Nanobody variants against Spiroplasma thioredoxin

The target is thioredoxin from Spiroplasma: MHNESKIKHINSITEVDQLLNSGKITVIDFSAEWCGPCKMLGPRFEKVANDTKHNNINFIKIDVDSAKELANKYEIQSIPTLIYFNKKGKEVKKTFGLVAEKDINNIIEEIEKEK

The starting nanobody, numbered sequentially rather than by an antibody scheme, is: EVQLVESGGGLVQPGGSLRLSCAASGFSDLRRSEIHWVRRAPGKGEELVARILVFFGRTYYADSVKGRFTISADISKNTAYLQMNSLRVEDTAVYYCARRNVEGGGPIDLNGRLHWGQGTLVTVSS

Co-folded model of the target and the binder:
């Protein structure tokens, strides 16, 4: 039984850009270890990422402590922040604070309807 | 309780300088903070003068003060500063500092609203 996380932990603008150009939907969690709501979101994001129906989706976690340049590029003003990118690599949705797994899944489903 | 105490205001001639301080307490440190300096002149509304998103290293300045004012933070002293150079008569106002917690939802966090200091008067006059 595999239990490895499908979440990519990234601190490089170049790596993020490569994933956004991969033709896959991408979801980015901007978080920090000191952030209480981020600690609550983490397991929810992990569960969504590990669902087999999302095998063709990039799930990224960016630690704002180690990736300040990325936080600045995406103009992060609070954490946690989830940013959703469509298959063309365009930002289509942003959510702030703690969200339920259902909300994450619903947003992904809406993006999947785009062609 | 979050508390913010401004100091450093006073009377100064045009062209002079002042350094305002905003000493913070009631939270662990400024790294979790966005600090605003806001001023209110007689007969005018509030103007956001400068802000610093301390952890992310990001600053903003109103066009009216760019190049003259500098916002900064000293995390070890839990204090934010506004260095005001080349002061003009139109800079006369009560200056307030305010804090937003960067944890939680959006620009207005889940833990409440902005916390404000009491203000410090700056008078620029010959």
């Amino acid at each position: 039984m595999h239990n490895e996380s499908k979440i990519k932990h990234i601190n490089s603008i170049t790596e993020v850009d490569q994933l956004l150009n991969s033709g896959k939907i991408t979801v980015i969690d901007f978080s920090a270890e000191w952030c209480g709501p981020c600690k609550m979101l983490g397991p929810r994001f992990e569960k969504v990422a590990n669902d087999t129906k999302h095998n063709n989706i990039n799930f990224i976690k960016i630690d704002v402590d180690s990736a300040k340049e990325l936080a600045n590029k995406y103009e992060i003003q609070s954490i946690p922040t989830l940013i959703y990118f469509n298959k063309k690599g365009k930002e289509v949705k942003k959510t702030f604070g703690l969200v339920a797994e259902k909300d994450i899944n619903n947003i992904i489903e809406e993006i999947e309807k785009e062609k | 309780e979050v508390q913010l105490v401004e100091s450093g205001g006073g009377l100064v001639q045009p062209g002079g300088s002042l350094r305002l301080s905003c000493a913070a307490s009631g939270f662990s440190d400024l790294r979790r903070s966005e600090i605003h300096w806001v001023r209110r002149a007689p007969g005018k509304g509030e103007e956001l003068v400068a802000r610093i998103l301390v952890f992310f290293g990001r600053t903003y300045y109103a066009d009216s003060v760019k190049g003259r004012f500098t916002i900064s933070a000293d995390i070890s002293k839990n204090t934010a500063y506004l260095q005001m150079n080349s002061l003009r008569v139109e800079d006369t106002a009560v200056y307030y500092c305010a804090r937003r917690n960067v944890e939680g939802g959006g620009p207005i966090d889940l833990n409440g609203r902005l916390h404000w200091g009491q203000g410090t008067l700056v008078t620029v006059s010959s």

All structures and binding outcomes here are predictions about the interface, and none has been tested by experiment.

What happens when the nanobody receives R58N in CDR2 and G106S in CDR3? The variant is expected to be a weaker binder, so the start remains the baseline. Binder R58 hydrogen bonds to target N72 and the backbones of A71 and I76, and rests against E75, while binder G106 only grazes the target. Asparagine may be too short to replace that network, but the variant has no reliable pose and neither mutation is isolated.

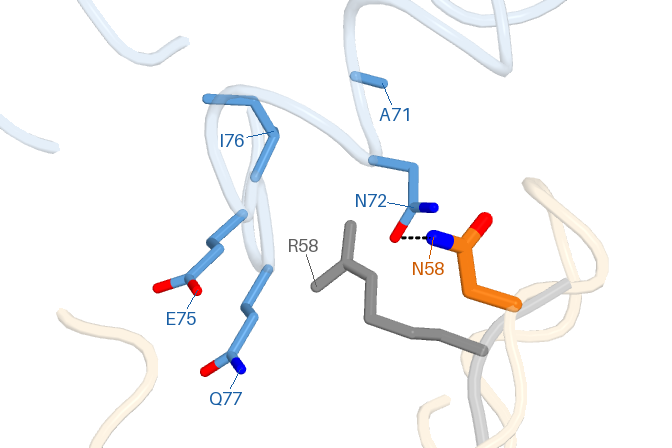
R58N near target A71, N72, E75 and I76, with the old side chain in gray, the new one in orange and target residues in blue. Only one of the repeated predictions is pictured each time, with dashes for its possible hydrogen bonds; a bond that most other predictions lack is treated as absent in the text.

How does R32K in CDR1 compare? Predicted binding is about the same, and the mutation is not kept. Lysine still lies against target W34 but loses arginine's hydrogen bond to that residue's backbone. Binder E103 gains a bond to the backbone of target G36, which may compensate.

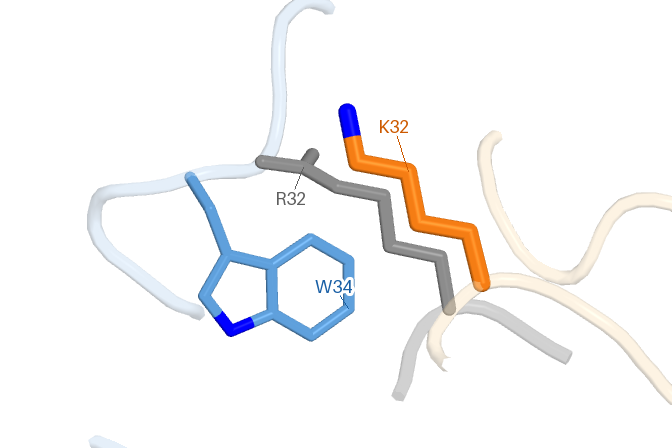
R32K beside target W34.

What do R100D and G106Y do together in CDR3? They are expected to give a weaker binder, and the baseline stands. Binder R100 donates a hydrogen bond to the backbone of target Q77, which aspartate could not do. A bulky tyrosine might also disturb the loop, but without a dependable pose the cause stays open.

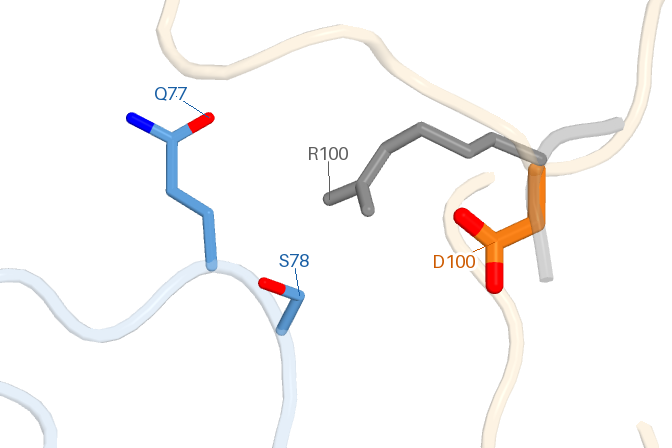
R100D near target Q77 and S78, with the variant laid onto the earlier design's pose.

And R58Y paired with G106L? This variant is also expected to bind more weakly and is set aside. Its placement on the target is uncertain. Tyrosine probably cannot reproduce arginine's hydrogen bonds around target N72, though the leucine could share the blame.

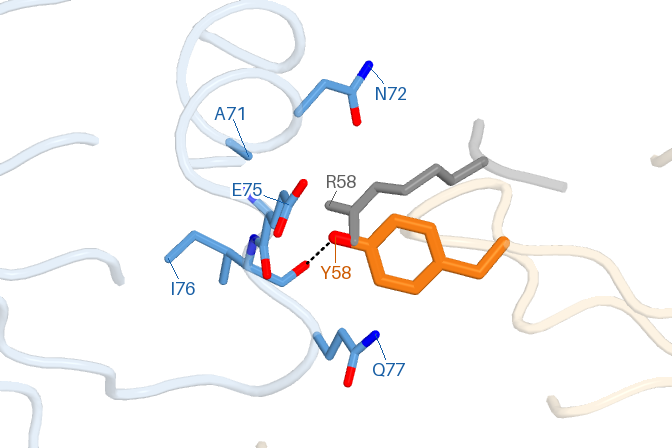
R58Y near target A71, N72, E75 and I76.

What comes of combining G104L with G106S? The result is expected to be a stronger binder and becomes the baseline. Binder L104 keeps glycine's backbone hydrogen bond with target I79, adds another with L98, and lays its side chain against S78, F96 and G97. Binder E103 and L110 also gain contact with target P37 and F96, respectively. Since S106 only brushes the target, covering this largely nonpolar patch with leucine is the likelier cause, although the trial does not separate the mutations.

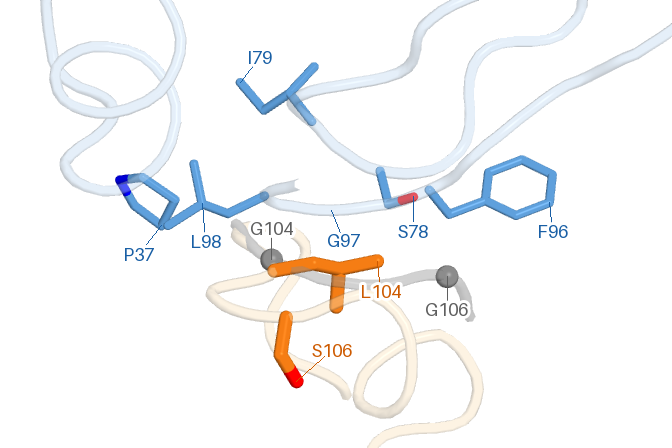
G104L and G106S with target S78, I79, F96, G97 and L98.

Does R31S in CDR1 make a difference? Expected binding is essentially unchanged, so R31 stays. Neither residue holds a steady contact with the target here. Elsewhere, binder E103 gains a hydrogen bond to the backbone of target G36, while binder R58 loses its bond to target A71.

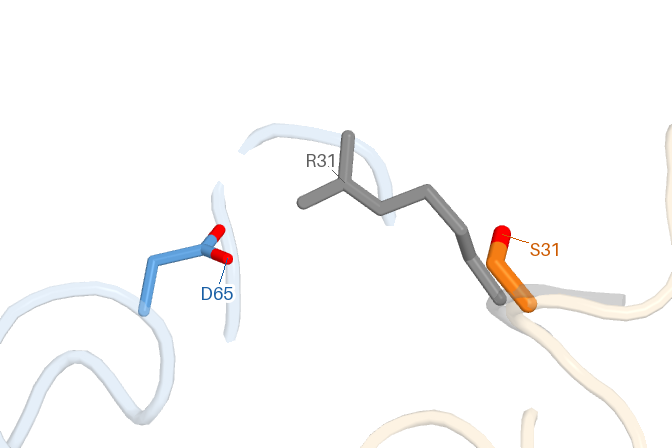
R31S near target D65.

What about S106A? This is expected to be a far weaker binder, and serine is retained. Binder S106 merely skims target F96, G97 and L98, yet the alanine variant cannot be placed with confidence. Those light contacts do not explain so large a drop.

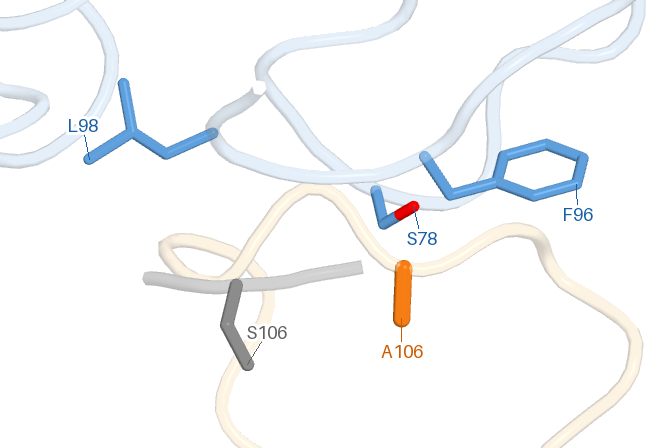
S106A near target S78, F96 and L98, with the variant laid onto the earlier design's pose.

How does the neighboring mutation P107H fare? It is predicted to bind about as well as the baseline and is not carried forward. Proline lightly touches target F96, L98 and V99, whereas histidine makes no lasting contact. Binder G105 picks up a backbone hydrogen bond with target L98, with no evident net benefit.

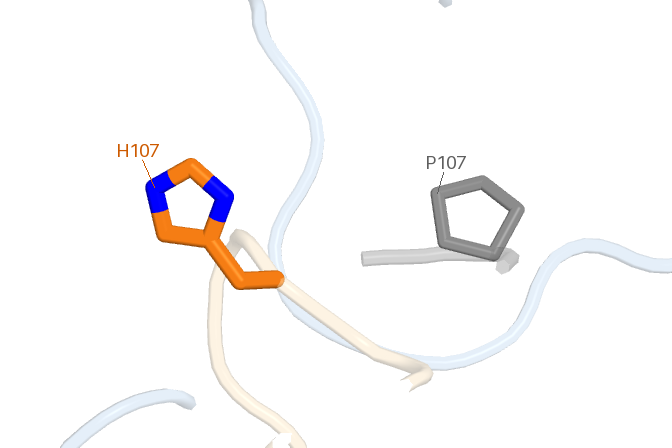
P107H, with the old binder laid onto the new pose and no target residue close enough to draw.

What is the effect of L53D in CDR2? A far weaker binder is expected, leaving the baseline as it is. Binder L53 sits against target Q77, and with aspartate no reliable pose emerges. A plausible reason is the cost of partly burying a charge where a nonpolar side chain had fitted.

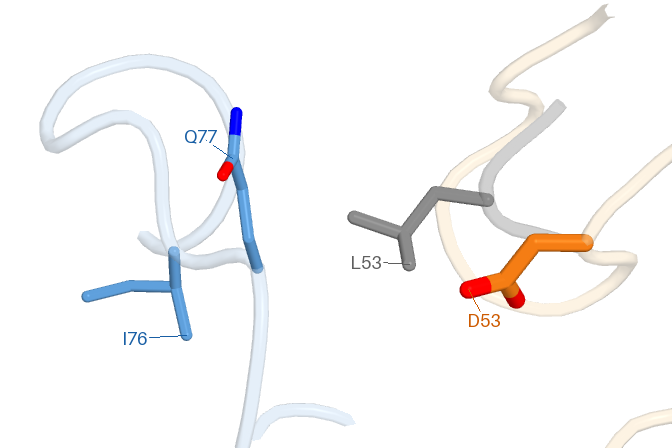
L53D beside target I76 and Q77.

What does G105Y do in CDR3? The variant is expected to be a stronger binder, and Y105 joins the baseline. Glycine hardly reaches target P37 and L98, but tyrosine packs against G36, P37 and M40, suggesting that this end of a target helix suits a broad ring. Binder E103 also gains a hydrogen bond to the backbone of target G36, while binder R58 loses its bond to target A71.

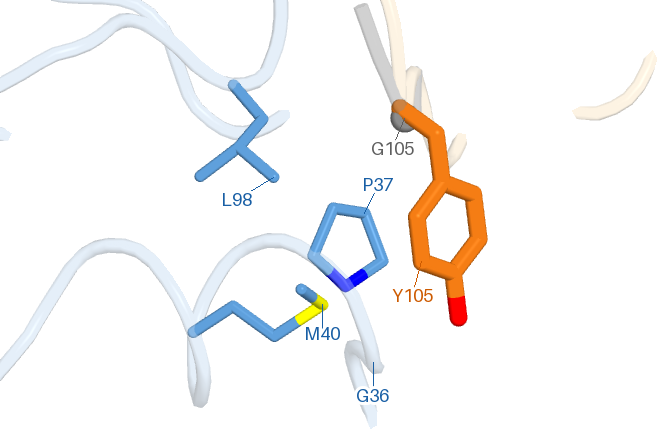
G105Y with target G36, P37, M40 and L98.

How do L53F and S106D behave as a pair? Predicted binding stays about level, and neither is adopted. Phenylalanine rests on target Q77 as leucine does, and D106 just grazes target F96. Binder V102 gains contact with target S78, and Y105 gains a backbone hydrogen bond with target L98. Possibly offsetting this, binder R32 loses its hydrogen bond to target W34, and F55 loses both packing and a hydrogen bond with target K68.

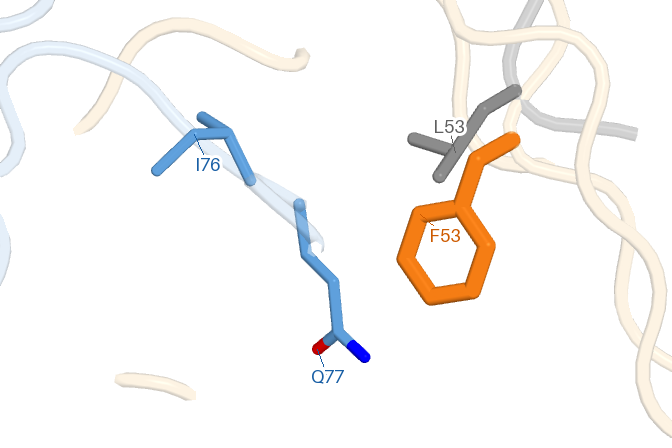
L53F beside target I76 and Q77.

Where does Y105I leave the design? It is expected to be a weaker binder, so tyrosine remains. Isoleucine still meets target P37 and adds a backbone hydrogen bond with L98, but no longer covers G36 or M40. Binder L104 also loses its packing on target F96 and its bond with L98. A smaller, branched hydrophobic side chain seems unable to stand in for the ring.

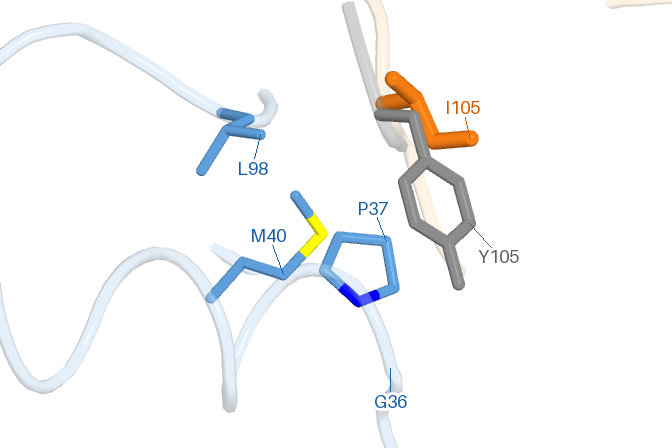
Y105I with target G36, P37, M40 and L98.

What does R58N do on its own? Weaker binding is expected, and R58 is kept. In this baseline, arginine hydrogen bonds to target N72 and the backbone of I76 and lies along E75, whereas asparagine only brushes N72. This supports the idea that the position benefits from a hydrogen bond donor with long reach.

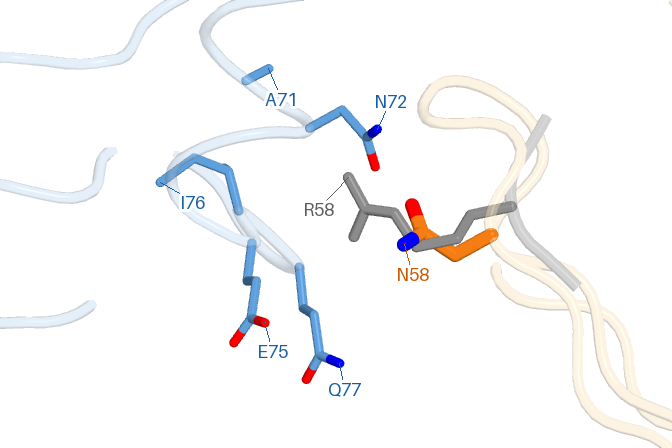
R58N near target N72, E75 and I76.

What follows from Y105G together with P107A? The pair is expected to make a weaker binder and is dropped. Glycine gives up the packing on target G36, P37 and M40, and the hydrogen bonds from binder F55 to target K68 and from binder E103 to target G36 disappear. Alanine, like proline, makes only glancing contact, so the missing ring is the more probable cause.

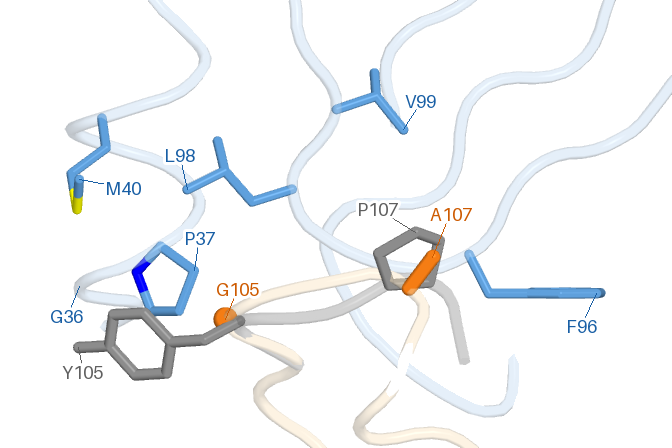
Y105G and P107A with target G36, P37, M40, F96 and L98.

How does F56L in CDR2 turn out? It is expected to be a far stronger binder and becomes the baseline. Phenylalanine contacts target V64, A71 and I76, while leucine settles against K68 and A71. Binder R31, F55 and V102 gain packing on target W34, I79 and S78, respectively. In exchange, F55 stops packing on target D65 and K68, and E103 leaves target W34. The smaller side chain may let the loops seat better, though this exchange of contacts does not clearly explain the size of the gain.

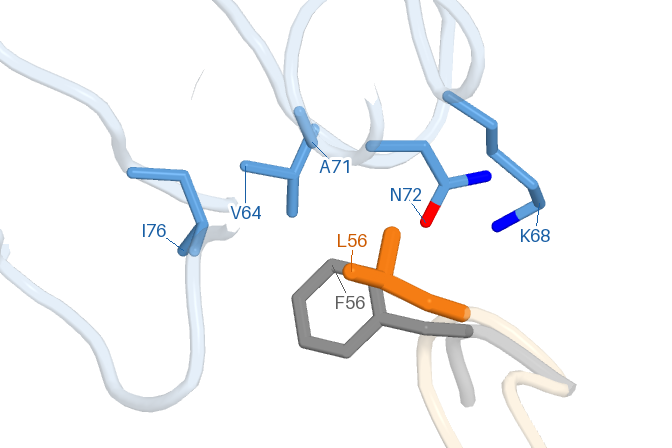
F56L with target V64, K68, A71 and I76.

The best design overall carries F56L, G104L, G105Y and G106S. It has a confidently predicted interface and is expected to be a far stronger binder than the start: EVQLVESGGGLVQPGGSLRLSCAASGFSDLRRSEIHWVRRAPGKGEELVARILVFLGRTYYADSVKGRFTISADISKNTAYLQMNSLRVEDTAVYYCARRNVELYSPIDLNGRLHWGQGTLVTVSS

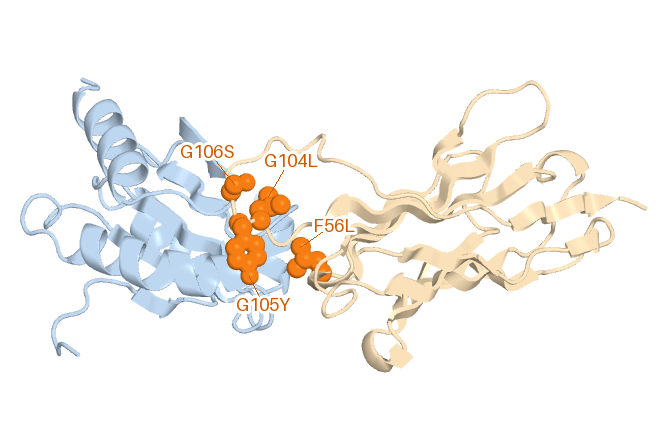
The whole final complex, with the target in pale blue, the binder in pale orange and the side chains that differ from the start as orange spheres.

So what does this target want from a binder? In CDR3, the predictions favor backbone pairing of binder V102 and L104 with target I79, and of L104 with target L98, backed by side chains that cover the nearby nonpolar surface. That means leucine at 104 against target F96 and G97, and tyrosine at 105 across target G36, P37 and M40. Binder R100 and E103 add hydrogen bonds to the target backbone at Q77 and G36.

In CDR2, they favor a nonpolar residue at 53 against target Q77, leucine over phenylalanine at 56, and arginine at 58 to reach target N72 and I76. Binder R31, R32 and F55 gather around target W34, with lysine tolerated at 32 in the starting design. The predictions argue against aspartate at 53, asparagine at 58, glycine or isoleucine at 105, and alanine at 106. Aspartate at 100 and tyrosine at 58 also look unfavorable, though each is seen only alongside a bulky residue at 106.